This is a study of a small designed protein, a minibinder of 65 residues, set against an OmpW/AlkL family protein from Pluralibacter gergoviae. Proteins of this family form β-barrels in the bacterial outer membrane. Nothing here has been measured: the structures and every effect on binding are computed predictions.

Target sequence: MQINIKRVTSLLLISMTAVLINKPAVGAENFSDNNRWWVRAGPAFIAFDEGVRMSVTGHHVPGAGLKVKNNLALLSEFGYRLTPAWSLGLTVGVPPTTSLHSRGSIAQAGRVGKVTYAPAALTLQYQFNQLGDFHPYLGAGPAFMRVFNTHDDAVKSLHVKNAWGAVMQAGAEYQLTERFGVFLDVKKLILRTDASGYMNGARTHARVRLDPLVVQTGIALHF

Starting binder sequence: DGMSKKEKILVAHLRFNADFLRVAVDYFEKDDDDDDPDDKKLVKNSKAAADEYDDLADAIEDAAN

Here is the predicted structure of the unmutated complex.
Amino acid sequence: MQINIKRVTSLLLISMTAVLINKPAVGAENFSDNNRWWVRAGPAFIAFDEGVRMSVTGHHVPGAGLKVKNNLALLSEFGYRLTPAWSLGLTVGVPPTTSLHSRGSIAQAGRVGKVTYAPAALTLQYQFNQLGDFHPYLGAGPAFMRVFNTHDDAVKSLHVKNAWGAVMQAGAEYQLTERFGVFLDVKKLILRTDASGYMNGARTHARVRLDPLVVQTGIALHF
Amino acid sequence: DGMSKKEKILVAHLRFNADFLRVAVDYFEKDDDDDDPDDKKLVKNSKAAADEYDDLADAIEDAAN
Repeated sequence: MQINIKRVTSLLLISMTAVLINKPAVGAENFSDNNRWWVRAGPAFIAFDEGVRMSVTGHHVPGAGLKVKNNLALLSEFGYRLTPAWSLGLTVGVPPTTSLHSRGSIAQAGRVGKVTYAPAALTLQYQFNQLGDFHPYLGAGPAFMRVFNTHDDAVKSLHVKNAWGAVMQAGAEYQLTERFGVFLDVKKLILRTDASGYMNGARTHARVRLDPLVVQTGIALHF
Repeated sequence: DGMSKKEKILVAHLRFNADFLRVAVDYFEKDDDDDDPDDKKLVKNSKAAADEYDDLADAIEDAAN
């Protein structure tokens, strides 16, 4: 399924305008735990800090390098406020596809293949609520990468393993209304995986460091 | 000016989103492009979204004046 970023952005823009134009009167409500659920959604830039240790037929290939194409994705984080300051958030996104390119001593091989993957991160977050409408937050937790598809190029029968790891998160939400805000979020992940296949008929294996930096901006809704 | 503090912050955020998308698309395009049709569609839609962010920011500013 292909995501239409223009349609999503237009919906976000329309929603933000409608909220500003139709500011409701603030009313008291007897239920102290209203609006515990929240979502943050918006475009994200994913920059990989890739590294590789490669072997062919069990022999280390000195100087081998790998470039993982940086990516633009649409991510959402769904969360629940456990207390006024503590939240649990789950970040997911539409599975992007990235290209893997050979570098260094194996650069002549060109494009290794393509990988379609789904990122996920579960964070426990602390939000600082003492700065008025400005709510900075910090979070951390486990991260996962599930590989759905590969497409062979220079490496045949390309297989990339699912990965798990850790995430550190820092961001800020600015509250515009009772339920609506804007945010900027940065996540640094520690993710490692293994890739394998055949290059010119020879069995090839690589231990891959991904360690992406994810920068996201968009809107936040509390309900 | 006729904008509230919150409206000024919203406008600044919309301008930032537009610039964020444009910079991200520029990096994405320069990063070993393979003529992938899905990549070209993502670029086109992201550039259009950036323009829409700016258009909304303009509309908010215009409505305040």

The starting design has two helices joined by an acidic loop. In the model, helix 1 lies along the target's strands: binder L10, F16, F20 and L21 cover a largely greasy surface that includes target P43, F45, L176 and L184. The loop and the start of helix 2 place aspartates near target K67, K69, R111 and K114. Further along, helix 2 rests on the target's N-terminal segment, around I5, T9 and L13. Each mutant below is made from the current lead, the best design so far, which at first is this starting design. Try to answer each question before reading on.

Q: K6 is near the beginning of binder helix 1. So if I introduce K6L, does binding go down?

A: Yes, it is predicted to drop, and the current lead stays. Binder K6 forms a salt bridge with target D133 and also lies against target L176. L6 keeps the L176 contact but loses the salt bridge, and the binder shifts in its pose. The likely reason is that leucine has no charge to offer an aspartate.

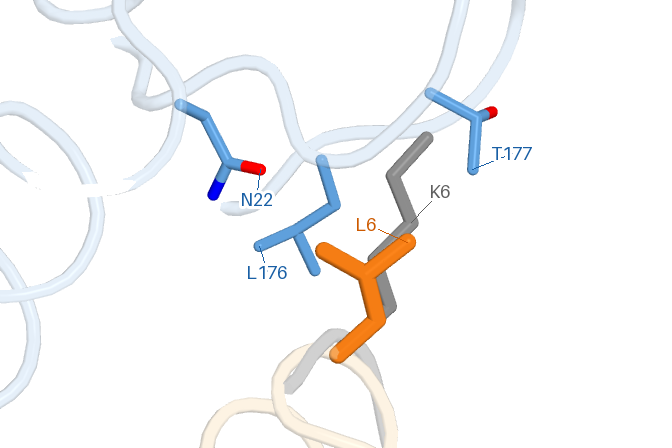
Close-up of K6L with target N22, L176 and T177; the old side chain is gray, the new one orange and the target's residues blue. In every panel, a dashed line is a polar contact in that particular model; some don't hold up in repeat predictions, and the text doesn't count them.

Q: Please excuse the basic question, but what does I9V, in helix 1, do to affinity for the target?

A: It is predicted to leave it about the same, so the current lead is kept. I9 sits against target Y174, and V9 does too. Valine is only slightly smaller and just as greasy, which probably explains the tolerance, although two helix 2 contacts, A48 with target K6 and E52 with target S10, disappear.

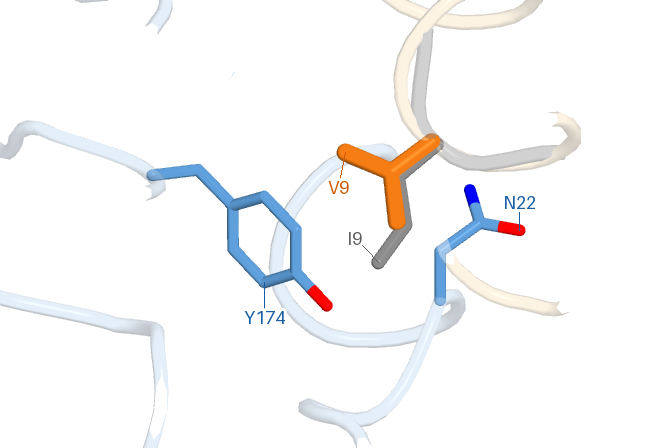
Close-up of I9V with target N22 and Y174.

Q: I would appreciate it if you could let me know whether the L21K substitution, in helix 1, tends to improve or spoil binding to the target.

A: It tends to spoil it, by a large margin in the predictions, and the current lead stands. L21 rests on target P43. With K21 the model no longer settles on a trustworthy pose, so its contacts can't be read. A charged lysine is presumably a poor match for nonpolar proline.

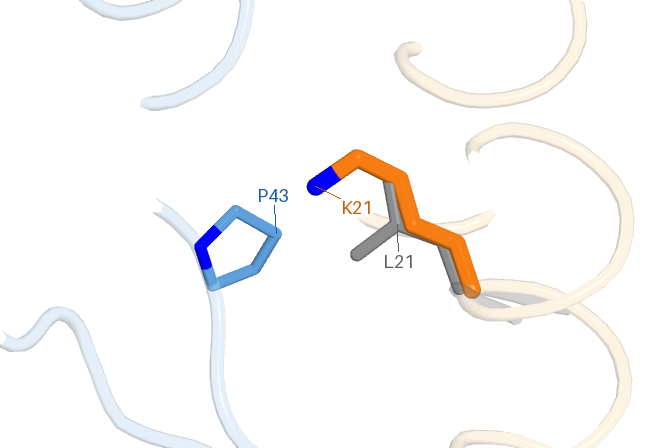
Close-up of L21K with target P43.

Q: Evaluate L56I, toward the end of helix 2: better binder, worse binder, or equivalent?

A: Equivalent, as far as the predictions can tell, so the current lead doesn't change. L56 touches target L13, and so does I56. The two side chains are equally greasy and alike in size, which fits the result. One contact elsewhere, between binder F20 and target P43, is lost.

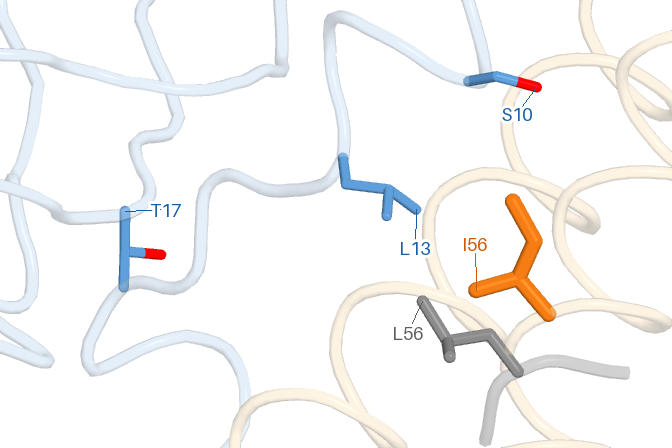
Close-up of L56I with target S10, L13 and T17.

Q: K30 is at the end of helix 1, just before the acidic loop. So if I introduce K30A, does binding go down?

A: No, it is predicted to go up, and K30A becomes the current lead. Neither K30 nor A30 has a lasting contact with the target, so the contacts don't explain the gain.

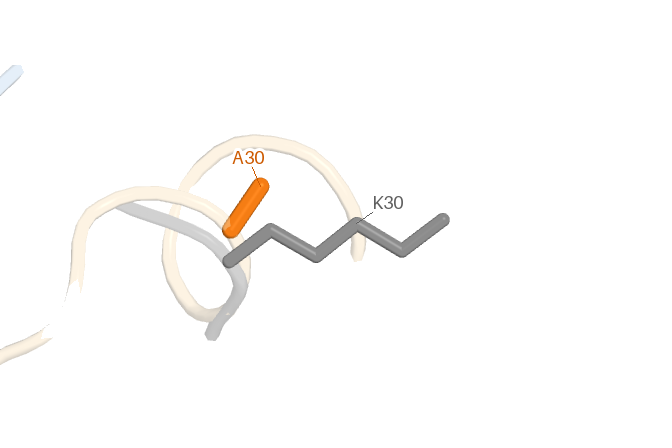
Close-up of K30A, with no target residue close enough to be drawn.

Q: Please excuse another basic question, but what does L42D, in helix 2, do to affinity for the target?

A: It is predicted to reduce it greatly, and the K30A design remains the current lead. L42 sits against target I5 and L72, both greasy. D42 leaves the model without a dependable pose, plausibly because a negative charge is unwelcome in such surroundings.

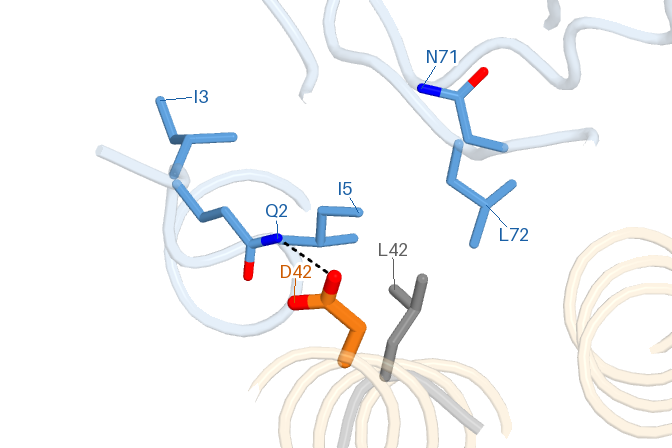
Close-up of L42D with target Q2, I3, I5, N71 and L72.

Q: I would appreciate it if you could let me know whether H13F and F28Y, two helix 1 swaps made together, tend to improve or spoil binding to the target.

A: They tend to spoil it, according to the predictions, and the current lead holds. H13 lies against target V182, and its side chain hydrogen-bonds to the backbone of G218. F13 gains greasy contacts with target Y174, F183 and L184 but can't make that hydrogen bond. Y28 keeps target N71 and L72 but loses K69. The pose also shifts, and binder K6 loses both D133 and L176. The two swaps can't be judged separately.

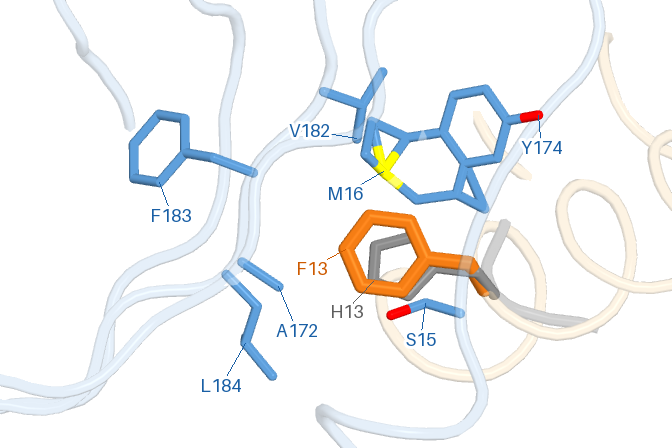
Close-up of H13F with target S15, M16, A172, Y174, V182, F183 and L184.

Q: Evaluate D39E, at the start of helix 2: better binder, worse binder, or equivalent?

A: Worse binder, by prediction, so the current lead is unchanged. Both D39 and E39 form a salt bridge with target K69. Elsewhere, binder N45 loses a hydrogen bond to target N4 while binder D33 gains one to target H101. These contacts don't clearly account for the drop.

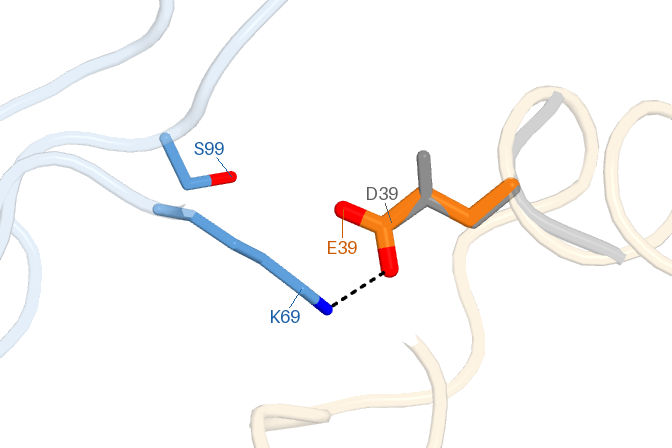
Close-up of D39E with target K69 and S99.

Q: So if I introduce H13W in helix 1, does binding go down?

A: Yes, it is predicted to drop a long way, and the current lead stays put. H13 has its contact with target V182 and its hydrogen bond to the backbone of G218. W13 gives no pose worth trusting. Tryptophan is much bulkier than histidine, so crowding is a reasonable suspicion.

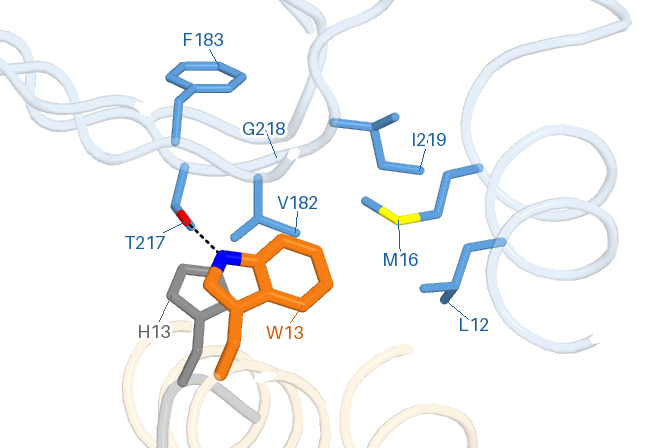
Close-up of H13W with target L12, M16, V182, F183, T217, G218 and I219.

Q: Please excuse the basic question, but what do F28Y in helix 1 and S46D in helix 2, introduced together, do to affinity for the target?

A: They are predicted to reduce it severely, and the current lead is retained. F28 rests on target K69, N71 and L72, while S46 only brushes I5 and L72. The mutant has no reliable pose. D46 would put a charge near those two greasy residues, a plausible problem, but the pair doesn't show which swap matters more.

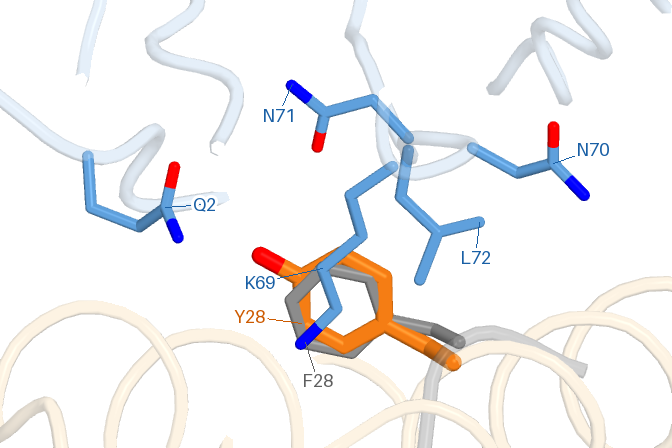
Close-up of F28Y with target Q2, K69, N70, N71 and L72.

Q: I would appreciate it if you could let me know whether I9N in helix 1 and L42V in helix 2, made together, tend to improve or spoil binding to the target.

A: They tend to spoil it, and the predicted loss is large, so the current lead survives. I9 sits against target Y174, whereas N9 makes only glancing contact with Y174 and L176. V42 keeps target L72 but loses I5. The pose moves, and binder F16 loses L184 and T217. Polar asparagine probably suits this greasy spot poorly, though L42V may share the blame.

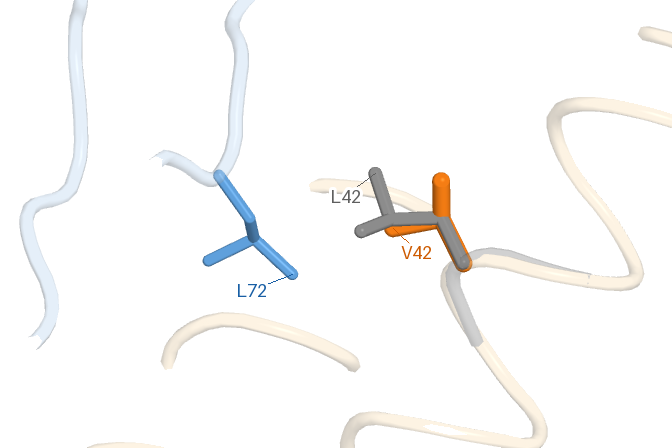
Close-up of L42V with target L72.

Q: Evaluate F20Y and F28W together, both in helix 1: better binder, worse binder, or equivalent?

A: Worse binder, with a large predicted loss, and the current lead remains. F20 lies across target P43, A44, F45, V215 and T217, and F28 covers K69, N71 and L72. The mutant's pose can't be relied on. Both swaps enlarge the side chain, which may strain a close fit, but neither is tested alone here.

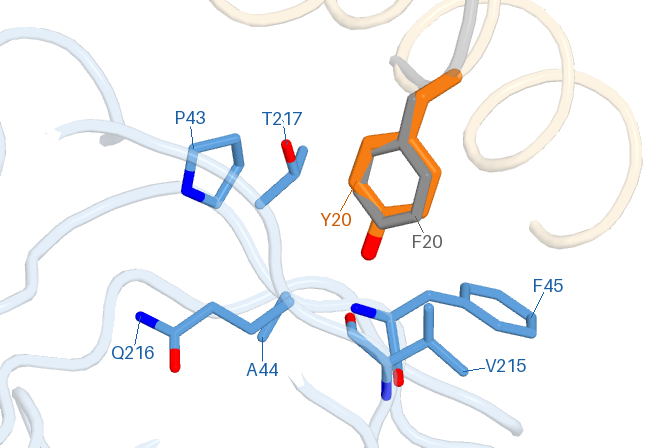
Close-up of F20Y with target P43, A44, F45, V215, Q216 and T217.

Q: D36 is in the acidic loop. So if I introduce D36Q, does binding go down?

A: Yes, a drop is predicted, and the current lead keeps its place. D36 forms a salt bridge with target K114, while Q36 has only a weak contact with it. Glutamine carries no charge, which likely costs the attraction. Binder D39 also loses its salt bridge with target K69.

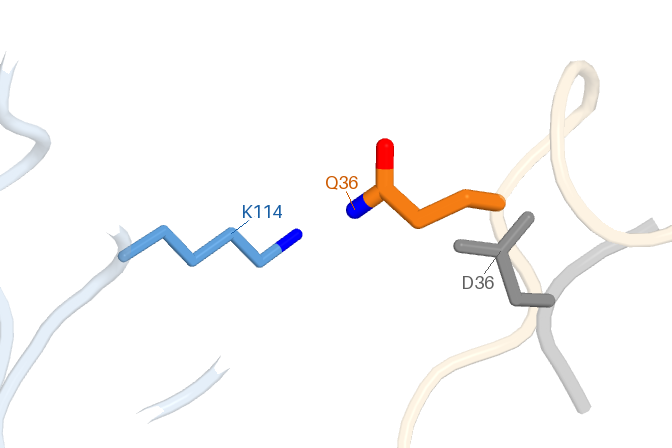
Close-up of D36Q with target K114.

Q: Please excuse the basic question, but what do Y27I, in helix 1, and D31E, in the loop, do together to affinity for the target?

A: They are predicted to raise it, and the double mutant becomes the current lead. I27 touches target F45, just as Y27 did. D31 contacts K69 and the backbone of N70; E31 keeps both and adds a salt bridge with K67 and a hydrogen bond to the N70 side chain. Glutamate's extra length may help it reach them, but the gain can't be divided between the swaps.

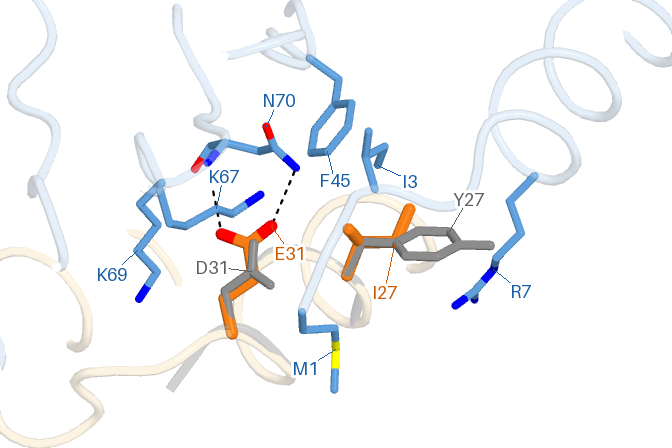
Close-up of D31E and Y27I with target M1, I3, R7, F45, K67, K69 and N70.

Q: I would appreciate it if you could let me know whether the N17I substitution, in helix 1, tends to improve or spoil binding to the target.

A: It tends to improve it, in the predictions, and N17I joins the current lead. N17 just grazes target P43, T217 and G218, whereas I17 sits firmly against all three. A greasy side chain probably suits this spot better than a polar one. Nearby, K6 gains a hydrogen bond to the backbone of Q175, and H13 now bonds to the backbone of F183 instead of G218.

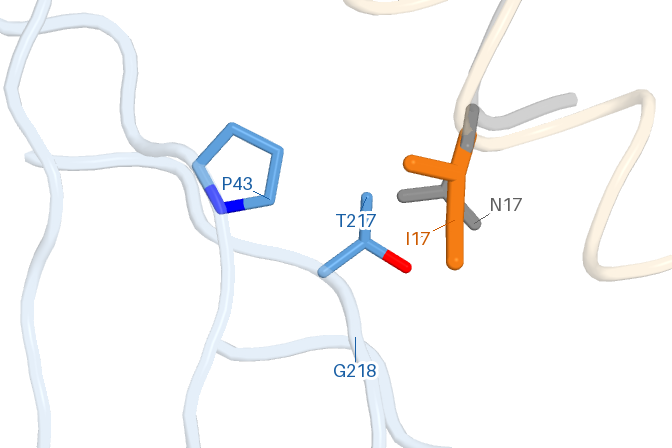
Close-up of N17I with target P43, T217 and G218.

That last mutant is the best design overall. It carries K30A, Y27I, D31E and N17I, and is predicted to bind far better than the starting design.

Final binder sequence: DGMSKKEKILVAHLRFIADFLRVAVDIFEAEDDDDDPDDKKLVKNSKAAADEYDDLADAIEDAAN

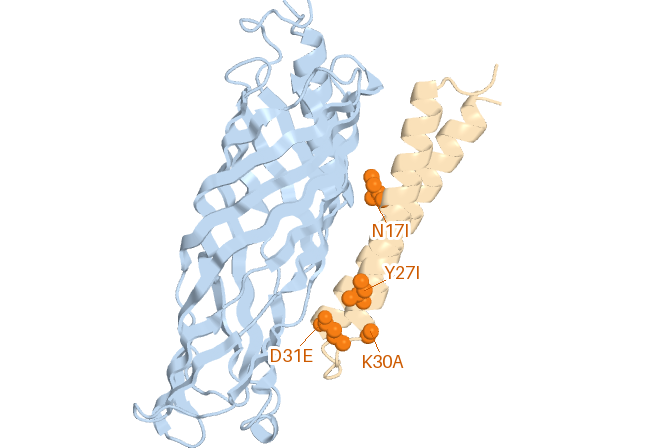
The whole final complex, with the target pale blue, the binder pale orange and the side chains that differ from the start shown as orange spheres.

What does this target want from a binder? The predictions favor a greasy face on helix 1. Positions 9, 17 and 21 call for aliphatic side chains against target Y174, P43 and T217; valine does about as well as isoleucine at 9, while lysine at 21 is to be avoided. Phenylalanine is the safe choice at 20 and 28, although its replacements were only ever tried in pairs. Position 13 favors histidine: tryptophan alone fares far worse, and phenylalanine fares worse alongside F28Y. On helix 2, position 42 needs a greasy residue near target L72, and aspartate there is very costly.

Around this face, charges should answer the target's own. Lysine at 6 pairs with target D133. Acids at 31, 36 and 39 face target K67, K69, R111 and K114. Position 36 should keep its charge, and 39 favors aspartate over glutamate for reasons the contacts leave open. Glutamate at 31 looks promising, but it was tried only together with Y27I. Finally, position 30 is a reminder that a residue without target contacts can still matter: alanine is favored over lysine there, and the model doesn't show why.